# Mutations at the interface of a minibinder and a Parabacteroides DUF1735 protein

The starting design was a 66-residue minibinder that laid its second strand along a strand of its target, a DUF1735 domain-containing protein from Parabacteroides. All structures and binding changes described here were computed predictions, not laboratory measurements.

Target sequence (possibly a single domain): MKKVILFISIICCIFSCNDSKDIDRIEEYMNVYIPLCVEKNSILQTVPLVKNSVNFVEISNFNFNSDTLFLLGAYCGGTLAPSEDLKVEFSLATDSLVSLQKKNVSQSVYQQLPEKYYSIENWNVTIPKGHENGYLNVNLKLSQIPAGSKFILPIRINSVSKYDLDPEKSFILLAINKPDK

Starting design: EEEPSLEVEIKNMDDKQEAVDKVLEKTPDFGFPEIIAEKDKDGVLVLLSRRGFTKEEAEEIRRRLQ

Predicted starting complex, target first:
Amino acid sequence: MKKVILFISIICCIFSCNDSKDIDRIEEYMNVYIPLCVEKNSILQTVPLVKNSVNFVEISNFNFNSDTLFLLGAYCGGTLAPSEDLKVEFSLATDSLVSLQKKNVSQSVYQQLPEKYYSIENWNVTIPKGHENGYLNVNLKLSQIPAGSKFILPIRINSVSKYDLDPEKSFILLAINKPDK
Amino acid sequence: EEEPSLEVEIKNMDDKQEAVDKVLEKTPDFGFPEIIAEKDKDGVLVLLSRRGFTKEEAEEIRRRLQ
């Protein structure tokens, strides 16, 4: 494993960035976003593959006979890991779903996922100091969804405690297409 | 195309949240941009990630949950 080489490189970057002016400049490029927005098609069975836009994602390998715990990532991208705990607040993005439906009538077949088919107990997520990731716990009650349903769960990062949000990658329209039997 | 692509079966645990909590507690940056926990057709708990787990990640997850 090359972990030692990676740690040496990180340490060298830290040494070169010990001036507060250099740190401020580096932090100007640090953004928080949803990594699922930047993913591309893959032949991995676990990778969601139908993207009509940056924000519209279908995950095609759910087991619809079971309930699923889906961890939606929040990621702090840039040169350094966050210098303090990042508090990330998520919320529903119903306005983004409405906007999609106004722009494309064929996508009006999707309805917002009813609250009875999911639960999110805590909309607030922490990306711990020195780490790049935090996760929103989304319980999807997929076994209860009627066969043939087309739903979207629209979720955004509403605010972060530090750095910038990437406006194009801060919300996702998660499409859930339950097969006919 | 090269694919580090493993899903992980967890044979001695049924609780999805417990499994995810144990994995993320020690490795919040374990290269998991997204994690899915579900049960397969036989009722076995499976962890998946969108990019797939590497062999090293899969072995470590199994070790922690066993």

Target residues are labelled as such throughout; all others belong to the binder. On strand 2, I35 and A37 formed backbone hydrogen bonds with target L71 and L69. Helix 1 covered the same leucines and target Y135, while the loop preceding strand 2 reached target H131, E132 and N133. Each design was built on, and compared with, the best one so far, called the incumbent.

## Strand 2 and its neighbours

In G31N/E34F/D42N, E34 on strand 2 had rested against target L36, while loop residues G31 and D42 had made no lasting contact. The design outperformed the start in silico and became the incumbent. In a shifted pose, F34 touched target L36, V47 and F70, N31 hydrogen-bonded to target E132, and N42 stayed free. D29 lost its bonds to target H131 and N133, while Q17 gained one to target N137. An aromatic ring plausibly suited the hydrophobic patch better than a carboxylate, although no mutation was tested alone.

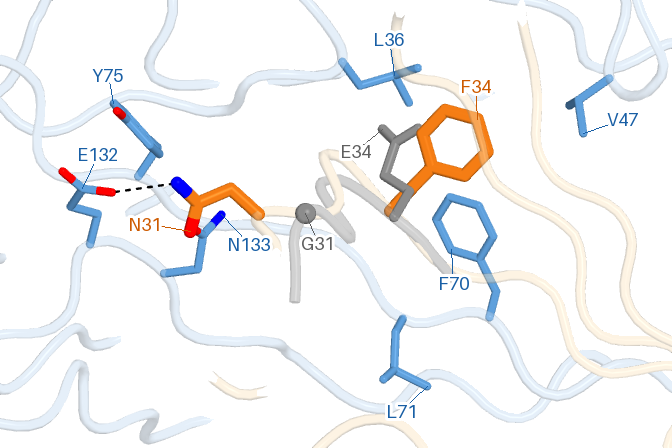
E34F and G31N are shown near target L36, V47, F70 and E132, with old side chains gray, new ones orange and target residues blue. These views use one predicted model apiece and draw its polar contacts as dashes; only those that persist from model to model count as bonds in the text.

L24R/F34Y altered that ring together with a helix 1 leucine that had lain against target Y135. It ranked far worse, and no reliable binding mode emerged. Both mutations put polar groups into nonpolar contacts, so either could have been responsible.

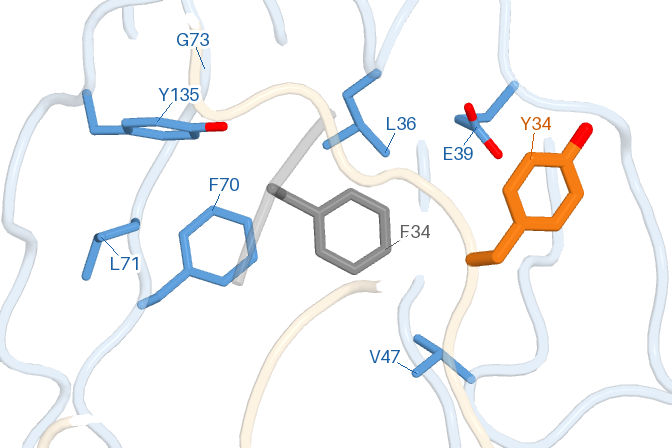
F34Y is overlaid on the incumbent's pose near target L36, V47 and F70.

F34A/I35F removed the ring at 34 and enlarged I35, which had contacted target L71. The result was a poorer predicted binder. A34 still touched target L36 and F70 but no longer reached target V47; F35 kept the backbone pairing and added target Y135. The added contact may not have compensated for the emptier patch.

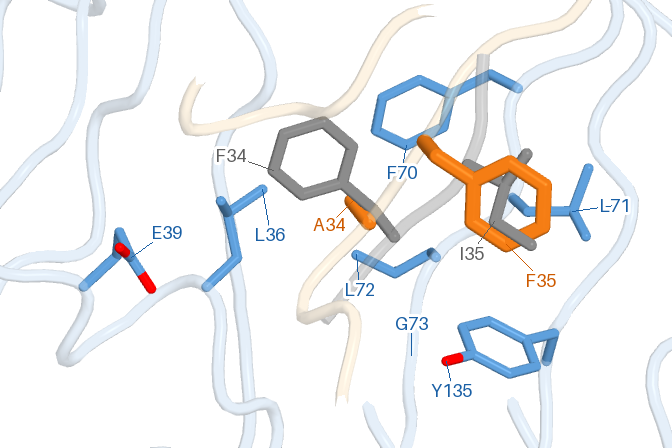
F34A and I35F are shown with target L36, F70, L71 and Y135.

Q17N/V20L/I35F combined the same strand mutation with changes to helix 1, where Q17 had contacted target L69 and N137, and V20 target L69 and L71. It underperformed by a wide margin in silico. The shorter N17 lost the bond to target N137 and only grazed target L69 and E121. L20 retained both leucines, and F35 again reached target Y135. Added bulk may have disturbed the fit between helix and strand.

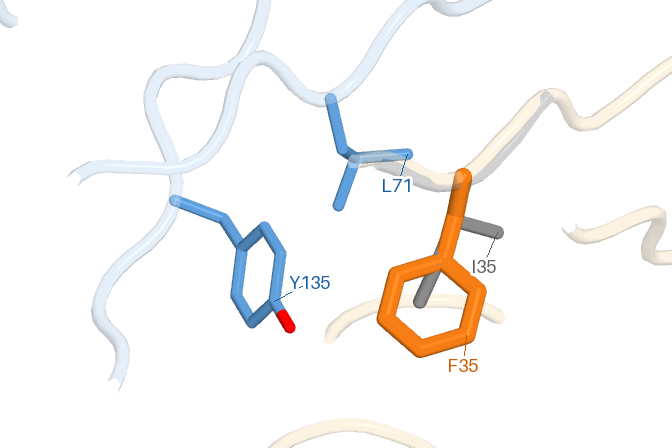
I35F is shown beside target L71 and Y135.

A37T changed only the alanine whose backbone paired with target L69. It was expected to reduce affinity sharply, and the complex could not be modelled with confidence. Threonine normally suits strands, so the likelier problem was too little room for a larger side chain.

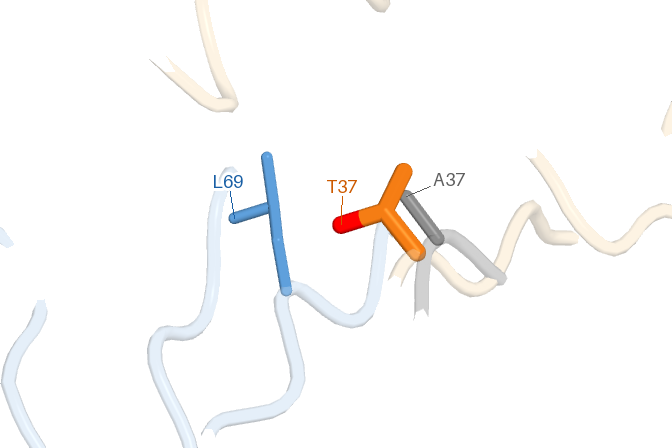
A37T is shown next to target L69.

## The N-terminus and the flanks of the paired strand

In E3D/I36V/R50K, E3 had hydrogen-bonded to target Q45, I36 on strand 2 had contacted target V47, I59 and F70, and loop residue R50 had leaned on target V47. Despite its conservative chemistry, the design ranked far worse and had no dependable pose. Each mutation shortened a contacting side chain, and their effects could not be separated.

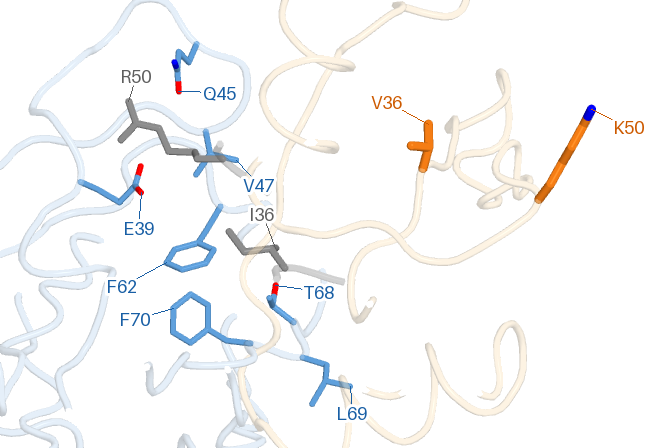
R50K and I36V are overlaid on the incumbent's pose near target Q45, V47 and F70.

E3D/V20A shortened the same glutamate and trimmed the valine covering target L69 and L71. This was a much poorer predicted binder, again without a trustworthy placement. The recurrence of E3D made it a suspect, but loss of hydrophobic cover at 20 was also plausible.

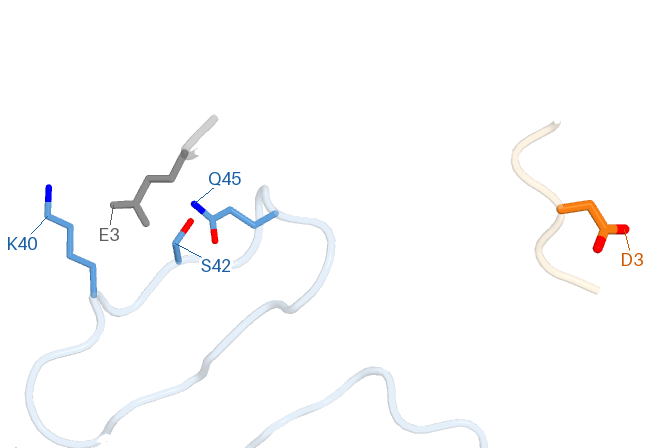
E3D is overlaid on the incumbent's pose near target K40, S42 and Q45.

P4D replaced an N-terminal proline that had only brushed target Q45. Its ranking was essentially unchanged, and the incumbent was kept. D4 made the same marginal contact, suggesting that the position mattered little in this pose.

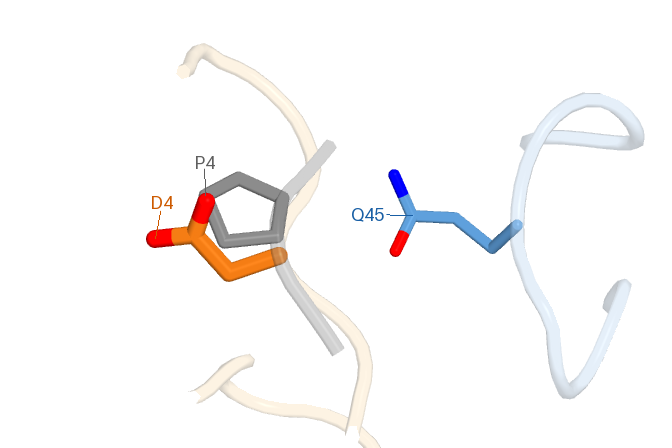
P4D is shown beside target Q45.

A37K placed a long, charged side chain on the residue paired with target L69. The design severely underperformed in silico, leaving its position on the target uncertain. Together with A37T, this suggested that the site needed a small residue.

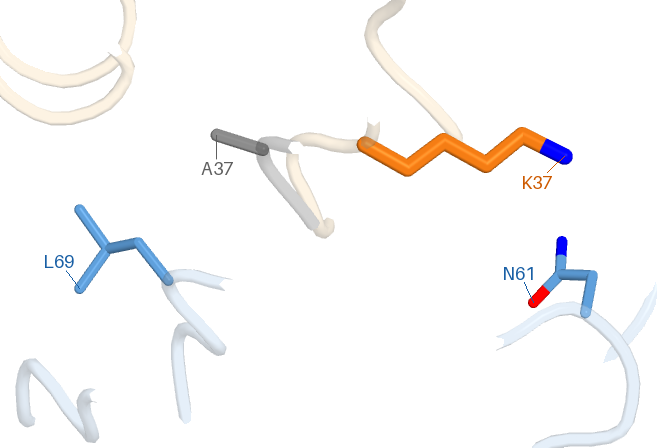
A37K is shown near target N61 and L69.

S5P/K16E/E38N altered three contacting residues. S5 on strand 1 had touched target Q45 and hydrogen-bonded to target T46; K16 had bonded to the target D67 backbone and touched target L69; and E38 had bonded to target N63 and T68. The combination was expected to reduce affinity. P5 and E16 kept only packing contacts, with target T46 and L69 respectively, while N38 bonded to target D67 and T68. The P33 backbone bond to target G73 also disappeared. Lost polar contacts, or a new negative charge near target D67, may have contributed.

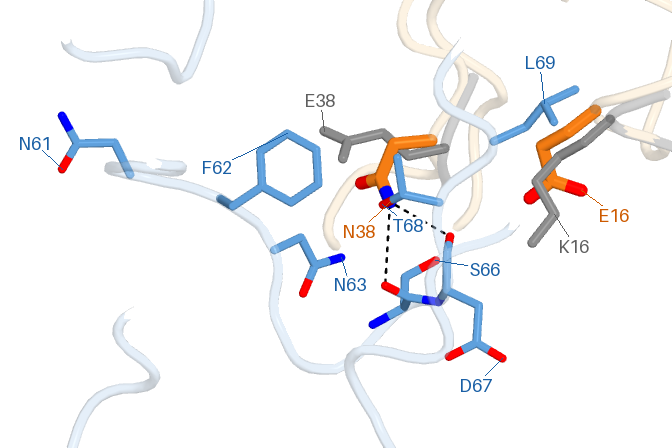
E38N and K16E are shown with target N63, D67, T68 and L69.

## Helix 1 and the start of strand 2

E2V/K16Y replaced the same lysine and a terminal glutamate that had skimmed target L44. It performed about as well as the incumbent in silico and was not retained. V2 made no persistent contact, and Y16 lay against target L69 without bonding to target D67. The E38 bonds to target N63 and T68 were also lost, so these polar links appeared dispensable, or were offset by extra packing from L24 and F34.

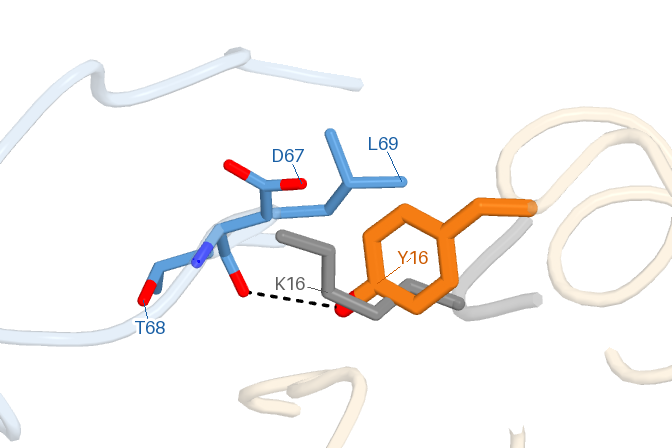
K16Y is shown beside target D67, T68 and L69.

In Q17K/P33E, Q17 had touched target L69 and bonded to target N137, while P33 had touched target E39 and paired with the target G73 backbone. The design was a better predicted binder and became the incumbent. K17 lay against target L69 and N137, and E33 touched target P35 while preserving the pairing. As the pose moved, F34, I35 and I36 gained contacts with target I59, Y135 and T68, respectively. Removing proline may have let the strand settle more closely, though K17 could also have contributed.

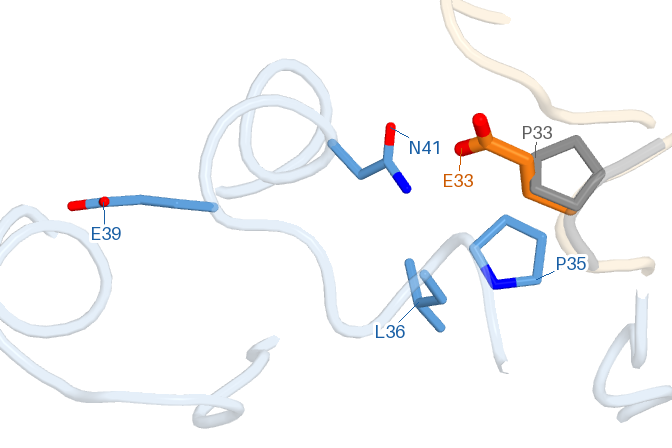
P33E is shown near target P35, L36, E39 and N41.

## Strand packing and peripheral positions

I35A/E57D truncated the isoleucine that now touched target L71 and Y135, and shortened a helix 2 residue with no regular target contact. It ranked far worse, yielding no credible complex. Loss of hydrophobic packing at 35 was the more direct explanation, although aspartate also tends to weaken helices.

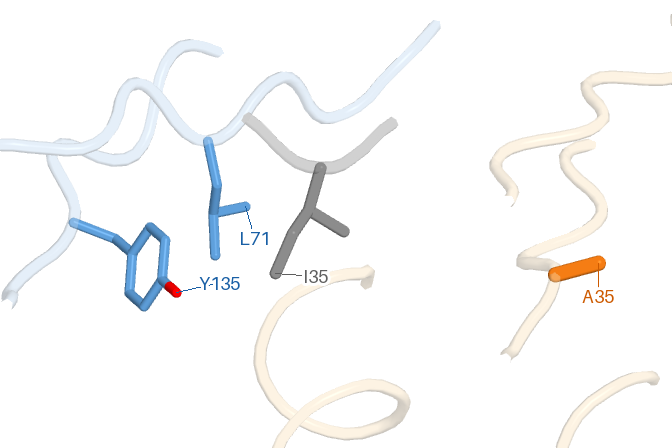
I35A is overlaid on the incumbent's pose beside target L71 and Y135.

L47E changed a strand 3 leucine that had scarcely reached target N61. A large drop in affinity was predicted, and the docking became uncertain. So slight a contact did not explain the result; the charge may have disrupted the binder's own packing.

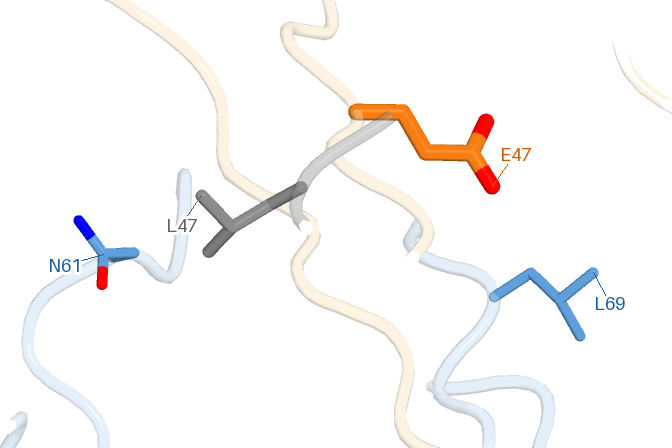
L47E is overlaid on the incumbent's pose near target N61 and L69.

P4D was then tested on the newer incumbent, where the proline grazed target I43 and L44. This time it was a far poorer predicted binder. D4 made no stable contact, and the binder shifted, losing the N31 bond to target E132 and the I35 contact with target Y135. Local contacts did not account for this, and the earlier tolerance of P4D evidently depended on the background.

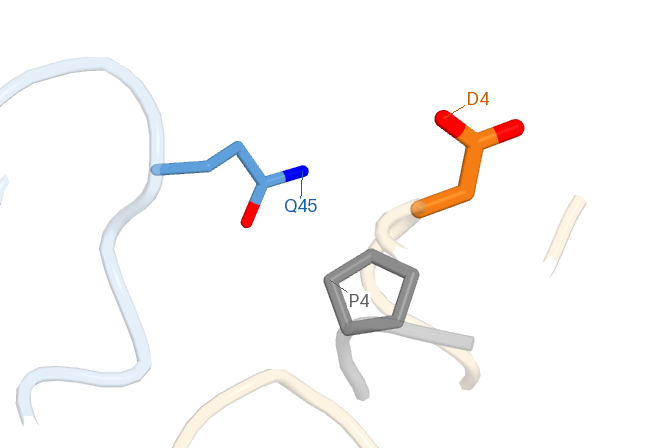
P4D is shown near target Q45, with the old binder overlaid on the new pose.

In E33Q/F34L/L47H, E33 had contacted target P35 and G73, F34 had spanned target L36, I59 and F70, and L47 had lain just within reach of target N61. The design underperformed in silico. In an altered pose, Q33 kept target P35 but lost the backbone pairing, L34 touched only target F70, and H47 met target V47 and P48. As with F34A, a smaller residue at 34 probably filled the patch less well, though its effect was not isolated.

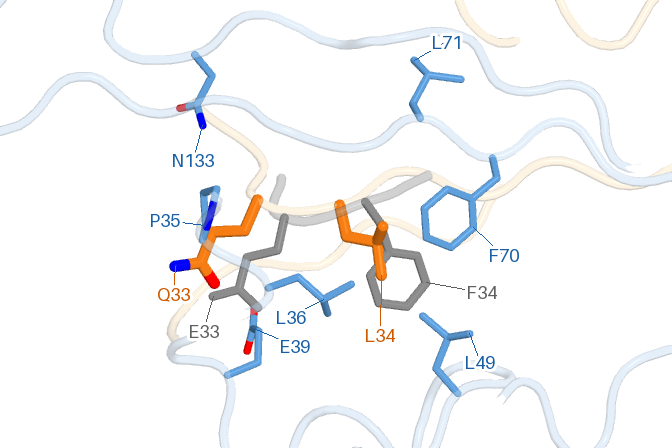
E33Q and F34L are shown with target P35, L36 and F70.

F53L replaced a loop residue that had no sustained contact with the target. It was expected to enhance affinity and became the incumbent. L53 also stayed clear of the target, but nearby R51 gained a hydrogen bond to the target P35 backbone, and E38 came against target S66. The benefit was presumably indirect, perhaps through repositioning of the loop.

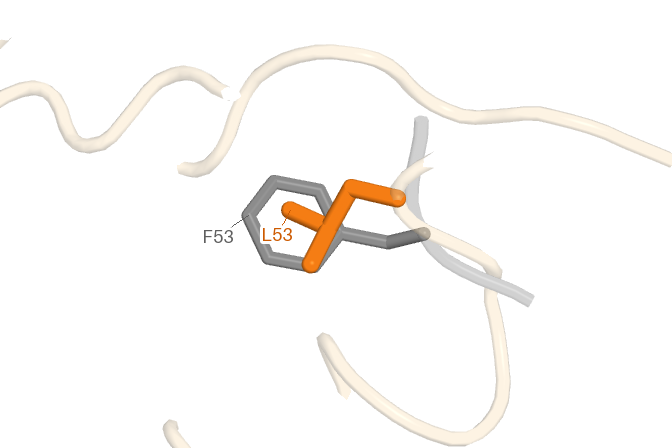
F53L is shown with no target residue close enough to be drawn.

A37V/E38W/L47F enlarged three residues: A37, paired with target L69; E38, in contact with target N63 and S66; and L47, resting on target N61. It ranked much worse. V37 preserved the pairing, W38 touched the same partners without the hydrogen bond to target N63, and F47 left the target. The pose shifted, and R51 lost its contacts with target P35 and K40. Crowding at 37 would fit the earlier results there, but any of the mutations could have contributed.

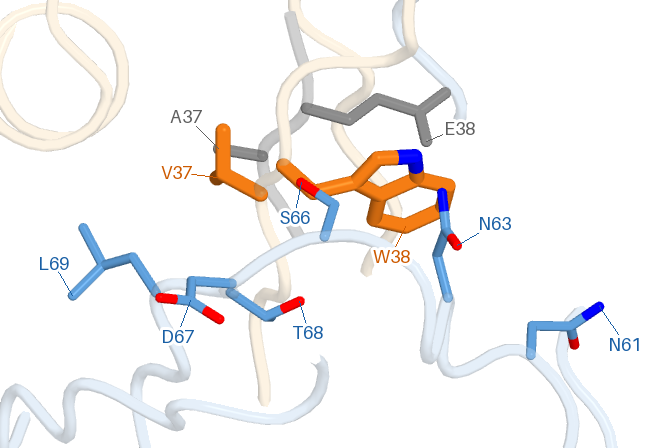
E38W and A37V are shown near target N63, S66 and L69, with the old binder overlaid on the new pose.

## What the predictions favored

The best design carried Q17K/G31N/P33E/E34F/D42N/F53L. It ranked far better than the start and had a confidently predicted interface.

Final design: EEEPSLEVEIKNMDDKKEAVDKVLEKTPDFNFEFIIAEKDKNGVLVLLSRRGLTKEEAEEIRRRLQ

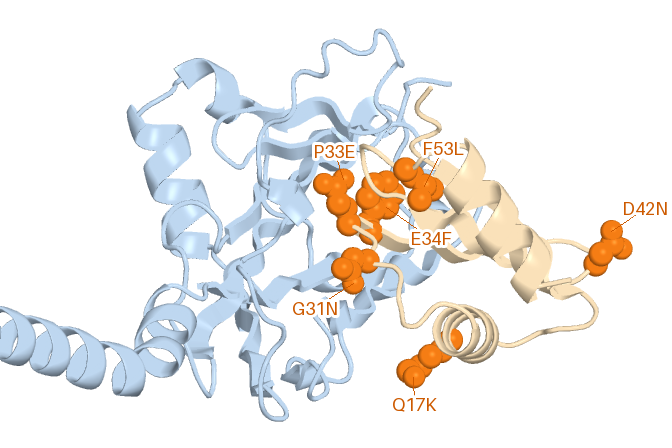
The final complex is shown with the target pale blue, the binder pale orange and side chains that differ from the start as orange spheres.

The predictions favored an exposed strand edge, with binder positions 33, 35 and 37 pairing with the backbone of target G73, L71 and L69. Along it, the preferred side chains were phenylalanine at 34 against target L36, I59 and F70, isoleucine at 35 against target L71 and Y135, isoleucine at 36 against target N61, F62 and T68, and alanine at 37. V20, L24 and F32 added hydrophobic cover over target L71 and Y135, and K16 and K17 lay across target L69. Polar residues suited the margins, with N31 bonding to target E132, E38 to target N63, and R51 to the backbone of target P35 and V38, despite the like charge of nearby target K40.

Single mutations argued against larger residues at 37, an acidic residue at 47 and, in the later background, aspartate at 4, while favoring leucine over phenylalanine at 53. Evidence from combined mutations was less certain, but the predictions disfavored shortening E3, resizing V20 or I35, and making the hydrophobic residues at 24 and 34 more polar or the ring at 34 smaller.